Editing a minibinder against a DUF2922 protein

A phenylalanine in a loop of the target, a DUF2922 domain-containing protein from Bacillaceae, was the meeting point for the first and third helices of a 75-residue minibinder.

Target sequence: MKTLELIFLNEMGRQAKLVVDEPREDVTEAEITSAMDAIIASGVFTTNGGNYVTKHSAKVIERTETVFEMAE

Starting binder: GENKFFELKKILQSFIIYVLSGKIKIKSESQAEKAFKSILKKFGIAKEYGENIKEKIEKFKKLFITLIKLKGLKD

Backbone model:
Amino acid sequence: MKTLELIFLNEMGRQAKLVVDEPREDVTEAEITSAMDAIIASGVFTTNGGNYVTKHSAKVIERTETVFEMAE
Amino acid sequence: GENKFFELKKILQSFIIYVLSGKIKIKSESQAEKAFKSILKKFGIAKEYGENIKEKIEKFKKLFITLIKLKGLKD
């Protein structure tokens, strides 16, 4: 399972994260950059520290789990 | 008015966050658009908004559809 994290700085300079579960496999850096710019320009998201104002980073995270089943 | 939009904004923001994160399952762009409209209908406020509030709602919708395109939707 993969997750795309879009990380911004808000108006107070604190990191704020928007999470996209199961991103397309062919998502490009250009598409990510464009989406983050659109988010900032729209001004529709806000945090306790204000709106998103700066792109900080973006990362794709792949998580795996090892399960140890316990007896009843 | 503006108080109603403030509450709607909070709900729409949460909705978008939940859809993108997979807490709300959406299988297509069409389903995503229908779900967005359903939230507006539930609040019963699209008909009584001023023009500047309608523009803000359209910005939410356009952004939401753009962000949905980042997901690996199953059509």

That residue, target Phe45, touched binder Gln13, Ile16 and Ile17 in helix 1 and Leu63 and Leu67 in helix 3. The binder also hydrogen-bonded to the target backbone between Val19 and Arg24. All structures and outcomes here were computed, and experiments might show something different. Each trial edited the best design so far, called the reference. Edited residues always belong to the binder, and their contact partners to the target.

Trial 1 combined Gln13Asp, Leu20Glu, Ser21Asn and Leu70Ile. Gln13 had touched Phe45, Leu20 had rested against Leu18 and Val20, and Ser21 and Leu70 had made backbone hydrogen bonds to Val19 and Arg24, respectively. The prediction placed the variant far below the reference. It had no reliable pose, though putting a charge beside the target's Leu18 and Val20 may have contributed.

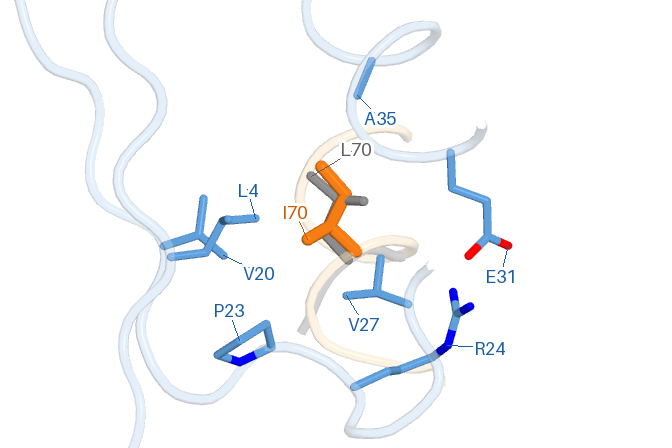
Leu70Ile near target Arg24 and Val27, with the old side chain gray, the new one orange and target residues blue. Here and below, any dashes link polar atoms that lie close in one sampled model; the text goes by what most predictions agree on, which may be fewer bonds.

Trial 2 made the edit Ile16Met in helix 1, where isoleucine had touched Phe45. The predicted outcome was an improvement, and the variant became the reference. Met16 reached both Val44 and Phe45, while binder Lys9 gained a hydrogen bond to the Gly43 backbone and binder Leu63 left Phe45. Methionine, longer and unbranched, probably followed the hydrophobic loop more closely.

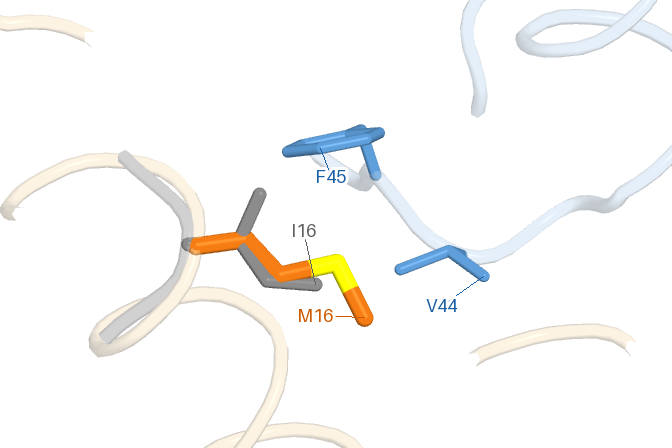
Ile16Met beside target Val44 and Phe45.

Trial 3 introduced Leu70Phe at the end of helix 3, where leucine had shared a backbone hydrogen bond with Arg24. With this edit, the binder likely ranked alongside the reference, which was kept. Phe70 retained the bond and lay against Leu4, Val27, Glu31, Ile32 and Ala35. The contacts did not explain why this extra packing brought no gain.

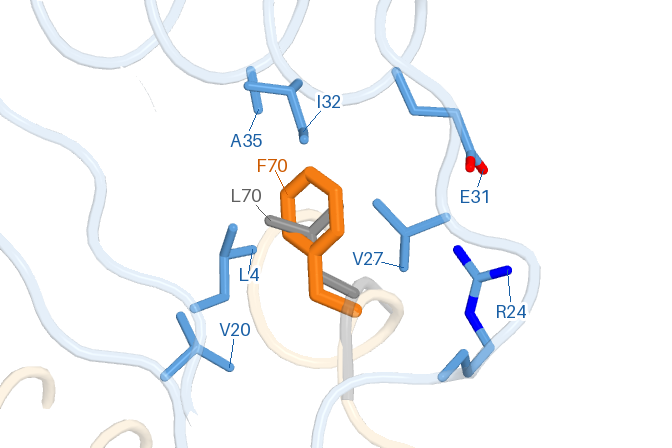
Leu70Phe among target Leu4, Val27, Glu31, Ile32 and Ala35.

Trial 4 brought together Asn3Ala, Gln13Glu, Thr66Met and Gly72Asn. Asn3 and Thr66 had lacked steady partners, Gln13 had touched Phe45 and bonded to the Thr46 backbone, and Gly72 had made a backbone bond with Glu22. This variant was predicted to bind better and became the reference. Glu13 kept glutamine's contacts, Met66 covered Ser34, Ala35 and Ala38 on the target helix, Asn72 added packing against Arg24, and Ala3 remained unengaged. Binder Lys9 traded its Gly43 bond for bonds to Val44 and Thr46, while binder Leu20 left Leu18 and Val20. Methionine's reach may have helped, but no edit was isolated.

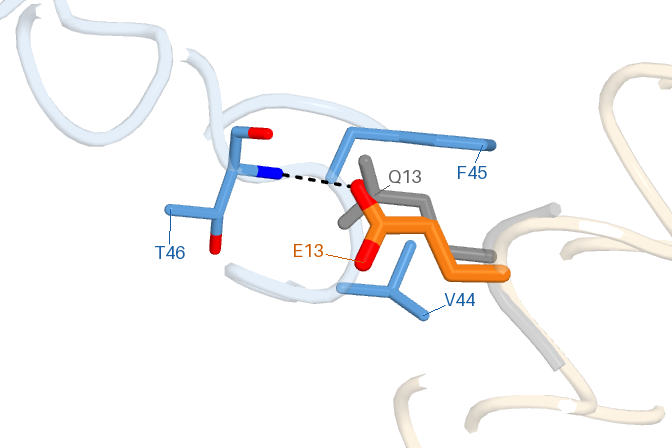
Gln13Glu beside target Val44, Phe45 and Thr46.

Trial 5 tested Lys10Arg at a helix 1 position with no lasting target contact. The result was a probable wash, and the edit was dropped. Arg10 found no partner either, and binder Met66 lost touch with Ser34. Exchanging positive side chains outside the interface presumably mattered little.

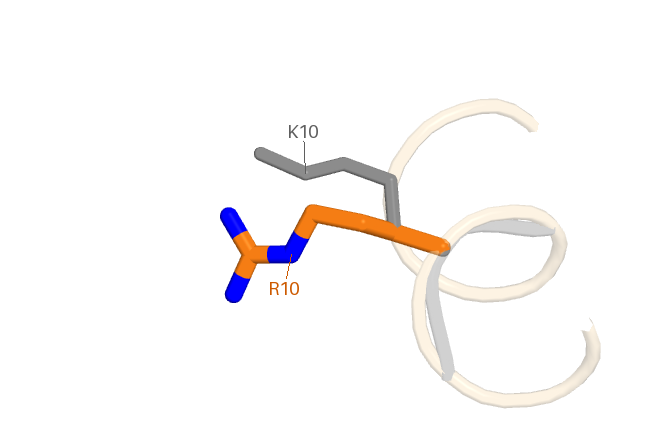
Lys10Arg, with no target residue close enough to draw.

Trial 6 placed Leu67Tyr in helix 3, where leucine had sat against Ile39 and Phe45. The model indicated a weaker interface, so leucine stayed. Tyr67 touched Leu6, Leu18, Ala35 and Ile39 and hydrogen-bonded to the Ala35 backbone, but lost Phe45. Binder Met16 left Val44 and binder Met66 left Ser34, although binder Leu20 regained Leu18 and Val20. The larger ring with its polar tip may have unsettled the fit against the target loop.

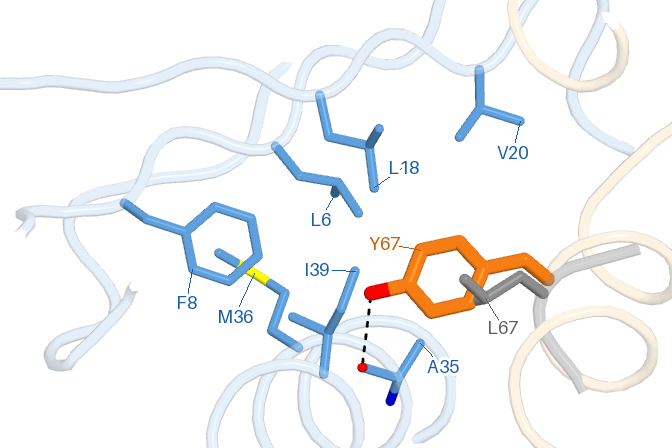
Leu67Tyr among target Leu6, Leu18, Ala35 and Ile39.

Trial 7 tested Ile65Met, at a helix 3 position without a steady partner. The computed ranking put it level with the reference, and it was not kept. Met65 made no lasting contact either, which probably explained the indifference.

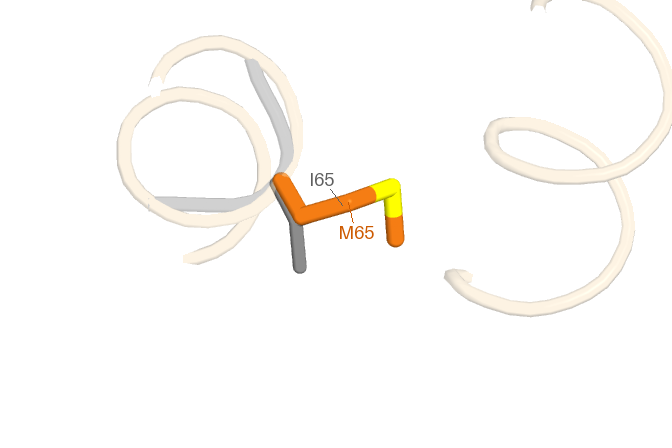
Ile65Met, with no target residue near enough to show.

Trial 8 combined Leu20Phe, Gly22Ala, Phe60His and Lys69Tyr. Leu20 and Lys69 had bonded through their backbones to Asp21 and Arg24, respectively, Gly22 had grazed Asp21, and Phe60 had covered Val44. The predicted outcome was a large loss. No dependable pose emerged, so the cause was uncertain, although polar histidine may have suited Val44 less than phenylalanine did.

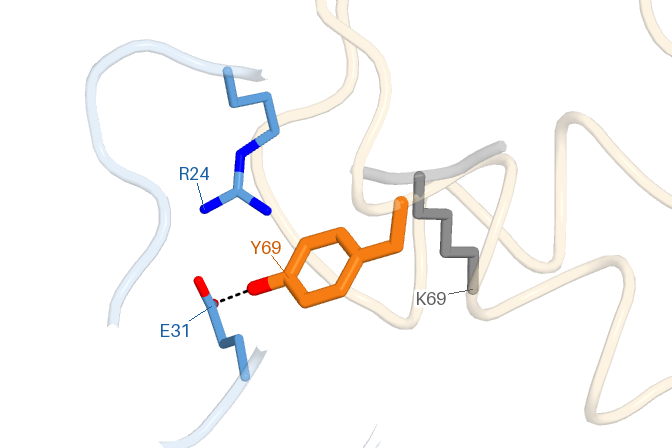
Lys69Tyr near target Arg24 and Glu31.

Trial 9 made the edits Glu13Leu, Leu20Lys, Phe60Tyr and Leu63Ile. Glu13 had engaged Phe45 and Thr46, Leu20 had bonded to Asp21, Phe60 had met Val44, and Leu63 had touched Ala38 and Ile39. With these edits, the binder likely ranked far below the reference. Lys20 formed a salt bridge with Asp21 in place of the backbone bond, Tyr60 kept Val44, and Ile63 touched Ile39, Ser42, Val44 and Phe45. However, Leu13 had no steady partner, binder Met16 lost Val44 and Phe45, and binder Lys9 lost its Val44 bond. Loosening helix 1 from the loop plausibly outweighed the gains.

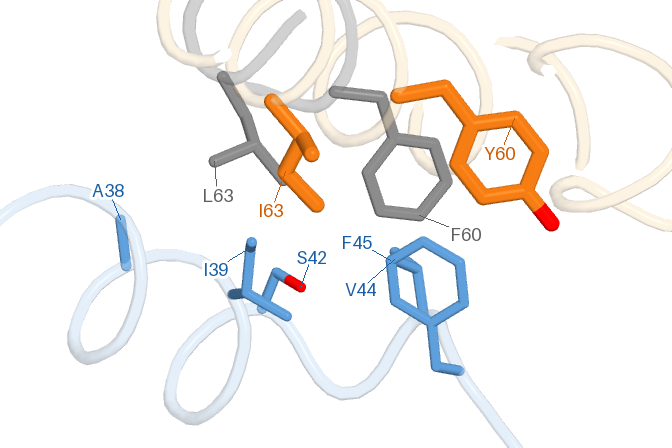
Leu63Ile and Phe60Tyr near target Ile39, Ser42, Val44 and Phe45.

Trial 10 joined Glu13Tyr, Met16Leu, Leu20Phe and Leu70Val. Glu13 and Met16 had held the Phe45 loop, while Leu20 and Leu70 had paired with the backbones of Asp21 and Arg24. This variant was expected to bind far worse. It could not be placed reliably, leaving no contacts to explain the loss.

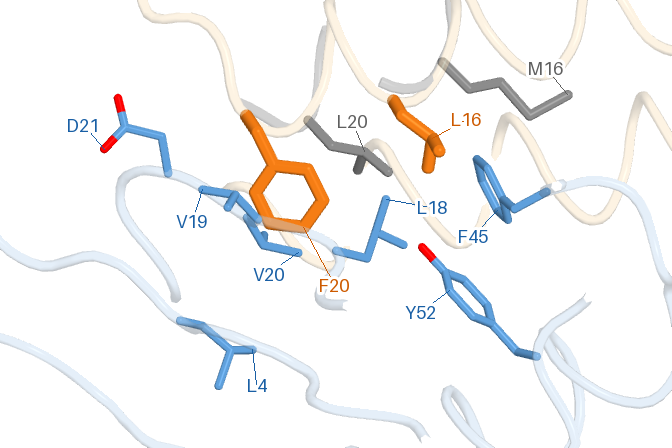
Leu20Phe and Met16Leu laid onto the earlier design's pose, near target Leu18, Val20 and Phe45.

Trial 11 comprised Glu13Ala, Ile17Ala, Lys71Glu and Asn72Val. Glu13 and Ile17 had leaned on Phe45. In the binder's last loop, Lys71 had engaged Val20 and Asp21, and Asn72 had engaged Glu22 and Arg24. The predicted verdict was a severe impairment. The pose was uncertain, but the alanines may have uncovered Phe45, and Glu71 may have repelled the target's acidic Asp21 and Glu22.

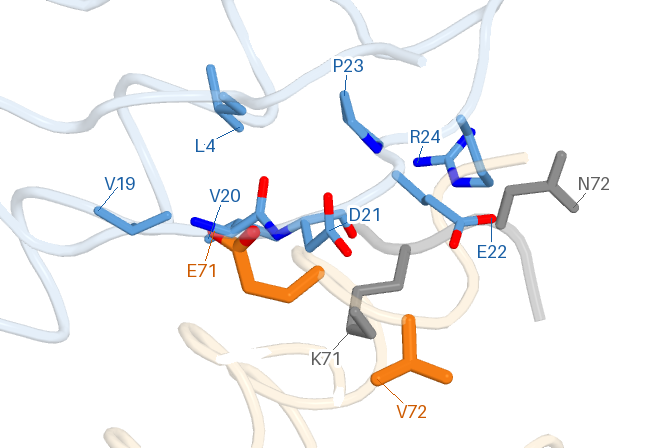
Lys71Glu and Asn72Val laid onto the earlier design's pose, near target Asp21, Glu22 and Arg24.

Trial 12 combined Glu13Pro, Leu20Ile, Gly22Ala and Phe60Pro. Glu13 had contacted Phe45 and Thr46, Leu20 had bonded to Asp21, Gly22 had brushed it, and Phe60 had touched Val44. The model pointed to a much weaker interface. Ile20 added Leu18 and Val20, and Ala22 rested on Asp21. Pro13 touched Val44 and Phe45 without the Thr46 bond, Pro60 had no steady partner, and binder Lys9 let go of Val44 and Thr46. Proline lacks the backbone hydrogen that a helix uses, so both helices may have been strained.

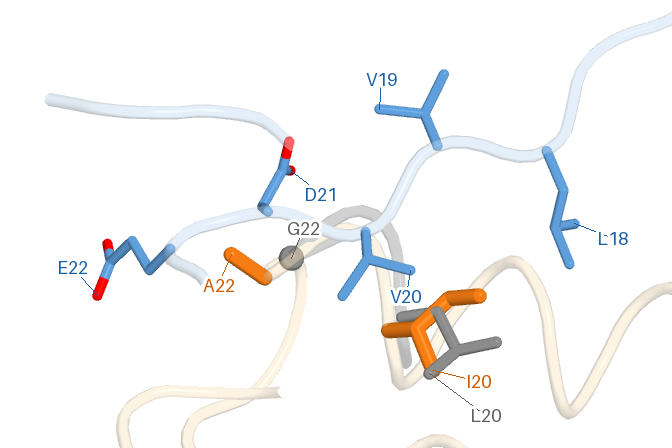
Leu20Ile and Gly22Ala beside target Leu18, Val20 and Asp21.

Trial 13 introduced Leu20Trp, Gly22Arg, Phe60Val and Leu70Ile. Leu20 and Gly22 had sat by Asp21, Phe60 on Val44, and Leu70 along the Arg24 backbone. The prediction put the variant far beneath the reference. The binder shifted: Trp20 bonded to Glu22, Arg22 found no steady partner, Val60 only skimmed Val44, and Ile70 added Val27. Binder Lys9 and Glu13 lost their Thr46 bonds, and binder Met16 lost Val44. New contacts from the binder's tail, including a salt bridge from its Lys74 to Asp26, apparently could not compensate.

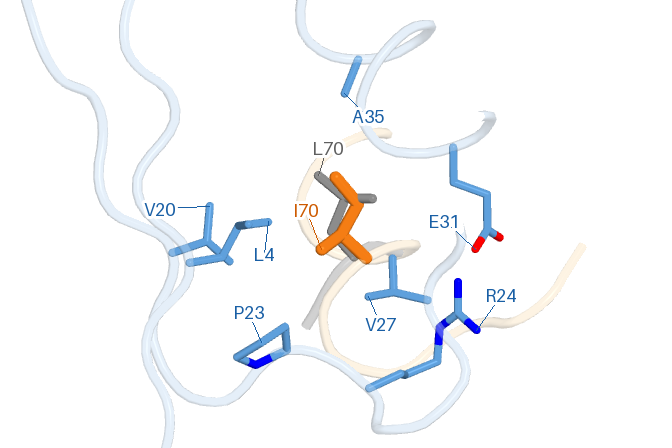
Leu70Ile near target Pro23, Arg24 and Val27.

Trial 14 grouped Leu20Phe, Leu67Tyr, Leu70Thr and Lys71Ser. Leu67 had touched Ile39 and Phe45, Leu20 and Lys71 had bonded to Asp21, and Leu70 had bonded to Arg24. The computed outcome was a heavy loss, with no trustworthy pose. Leu67Tyr had been unfavorable alone and probably contributed, but the other edits' shares were unknown.

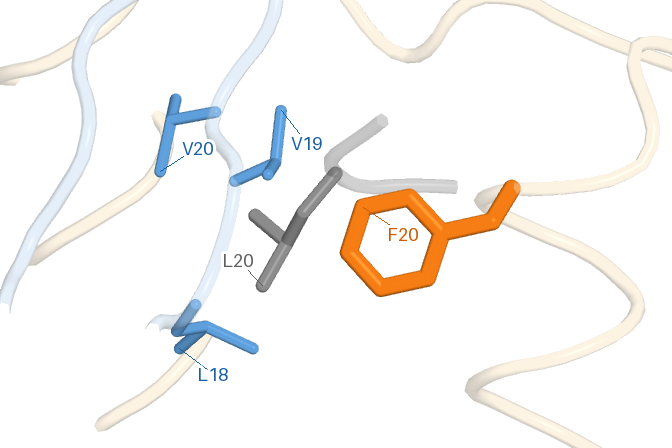
Leu20Phe laid onto the earlier design's pose, beside target Leu18, Val19 and Val20.

Trial 15 combined Met16Tyr, Leu20Glu, Ser21Tyr and Leu70Trp. Met16 had covered Val44 and Phe45, Ser21 had touched Val19, and Leu20 and Leu70 had bonded to Asp21 and Arg24. So edited, the binder likely fell far below the reference. No reliable pose was found; crowding by the large rings or repulsion between Glu20 and target Asp21 remained conjectures.

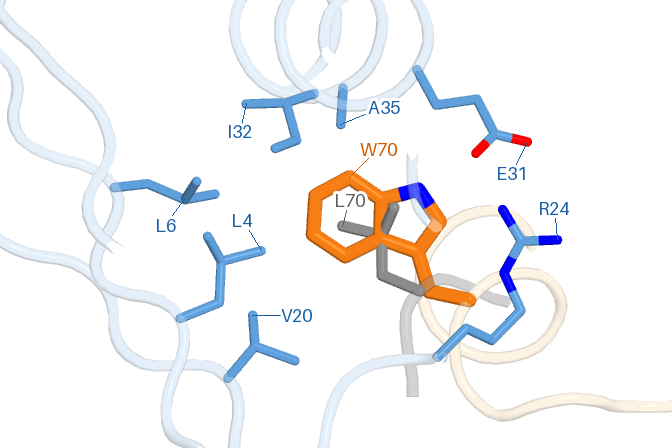
Leu70Trp among target Leu4, Arg24, Ile32 and Ala35.

Trial 16 made the edits Ile11Val, Lys25Pro, Lys69Ser and Lys71Met. Ile11 had lacked a steady partner, Lys25 had grazed Glu22, Lys69 had bonded to Arg24, and Lys71 had touched Val20 and bonded to Asp21. This variant was predicted to bind about the same and was not adopted. Val11 and Pro25 were unengaged, Met71 simply rested on Asp21, and binder Met66 left Ser34 and Ala38. Ser69 kept the Arg24 bond, presumably because it came from the binder's backbone and needed no particular side chain.

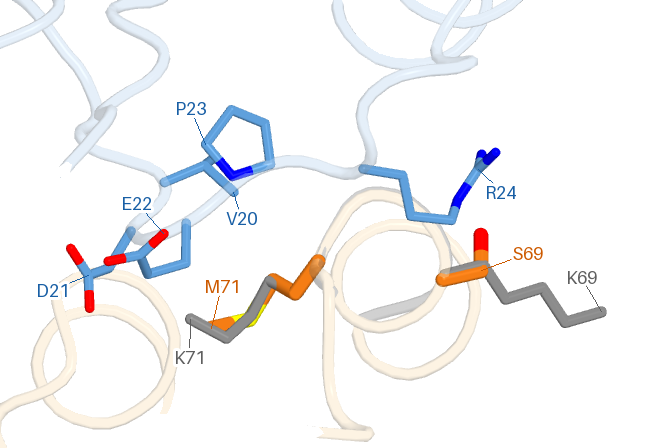
Lys71Met and Lys69Ser near target Val20, Asp21 and Arg24.

Trial 17 joined Lys9Leu, Ile17Tyr, Ser21Leu and Lys69His. Lys9 had bonded to Val44 and Thr46, Ile17 had touched Phe45, Ser21 had met Val19, and Lys69 had bonded to Arg24. The modelled result was a large impairment. Leu21 and His69 kept their partners, but Leu9 had none and Tyr17 lay on Leu18 instead of Phe45. Losing these holds on the loop was a plausible cause, even though binder Leu20 regained Leu18 and Val20.

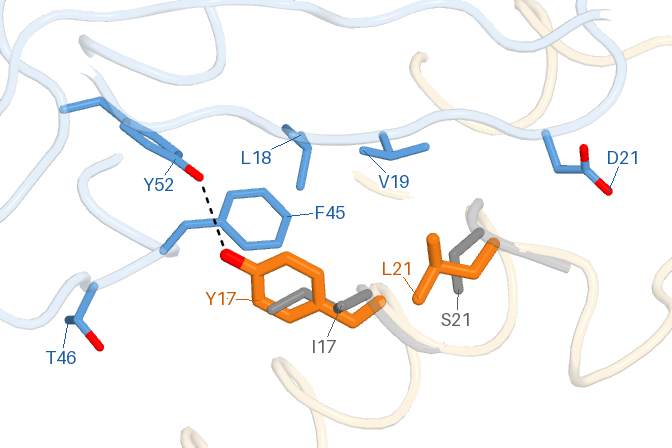
Ile17Tyr and Ser21Leu near target Leu18, Val19 and Phe45.

The best design overall came from trial 4 and carried Asn3Ala, Gln13Glu, Ile16Met, Thr66Met and Gly72Asn. It was predicted to bind better than the start, with a confidently modelled interface.

Final binder: GEAKFFELKKILESFMIYVLSGKIKIKSESQAEKAFKSILKKFGIAKEYGENIKEKIEKFKKLFIMLIKLKNLKD

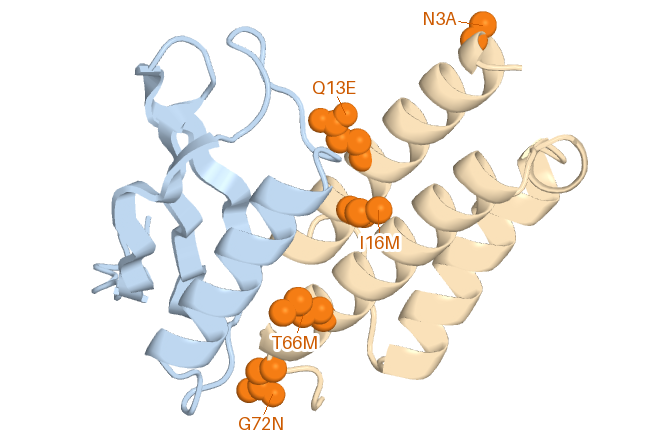
The final complex, with the target pale blue, the binder pale orange and side chains that differ from the start as orange spheres.

The predictions favored a binder that held the target's loop from Val44 to Thr46 with both helices. On the binder, that meant flexible methionine at 16, the only improvement isolated, and leucine rather than tyrosine at 67, supported by hydrophobic Ile17 and Phe60. Binder Lys9 and Glu13 supplied long polar side chains for hydrogen bonds to the loop, while nonpolar Leu63 and Met66 covered the target helix. Binder positions 20 and 69 to 72 secured target Asp21, Glu22 and Arg24, largely through backbone bonds, and tolerated Ser69, Phe70 or Met71.

The predictions disfavored every variant that replaced binder Leu20 or Phe60, put proline in the contacting helices, or removed the hydrogen bonds from binder positions 9 or 13, although those edits always came with others. Extra packing or a new salt bridge elsewhere did not rescue a design whose modelled hold on the Phe45 loop had loosened.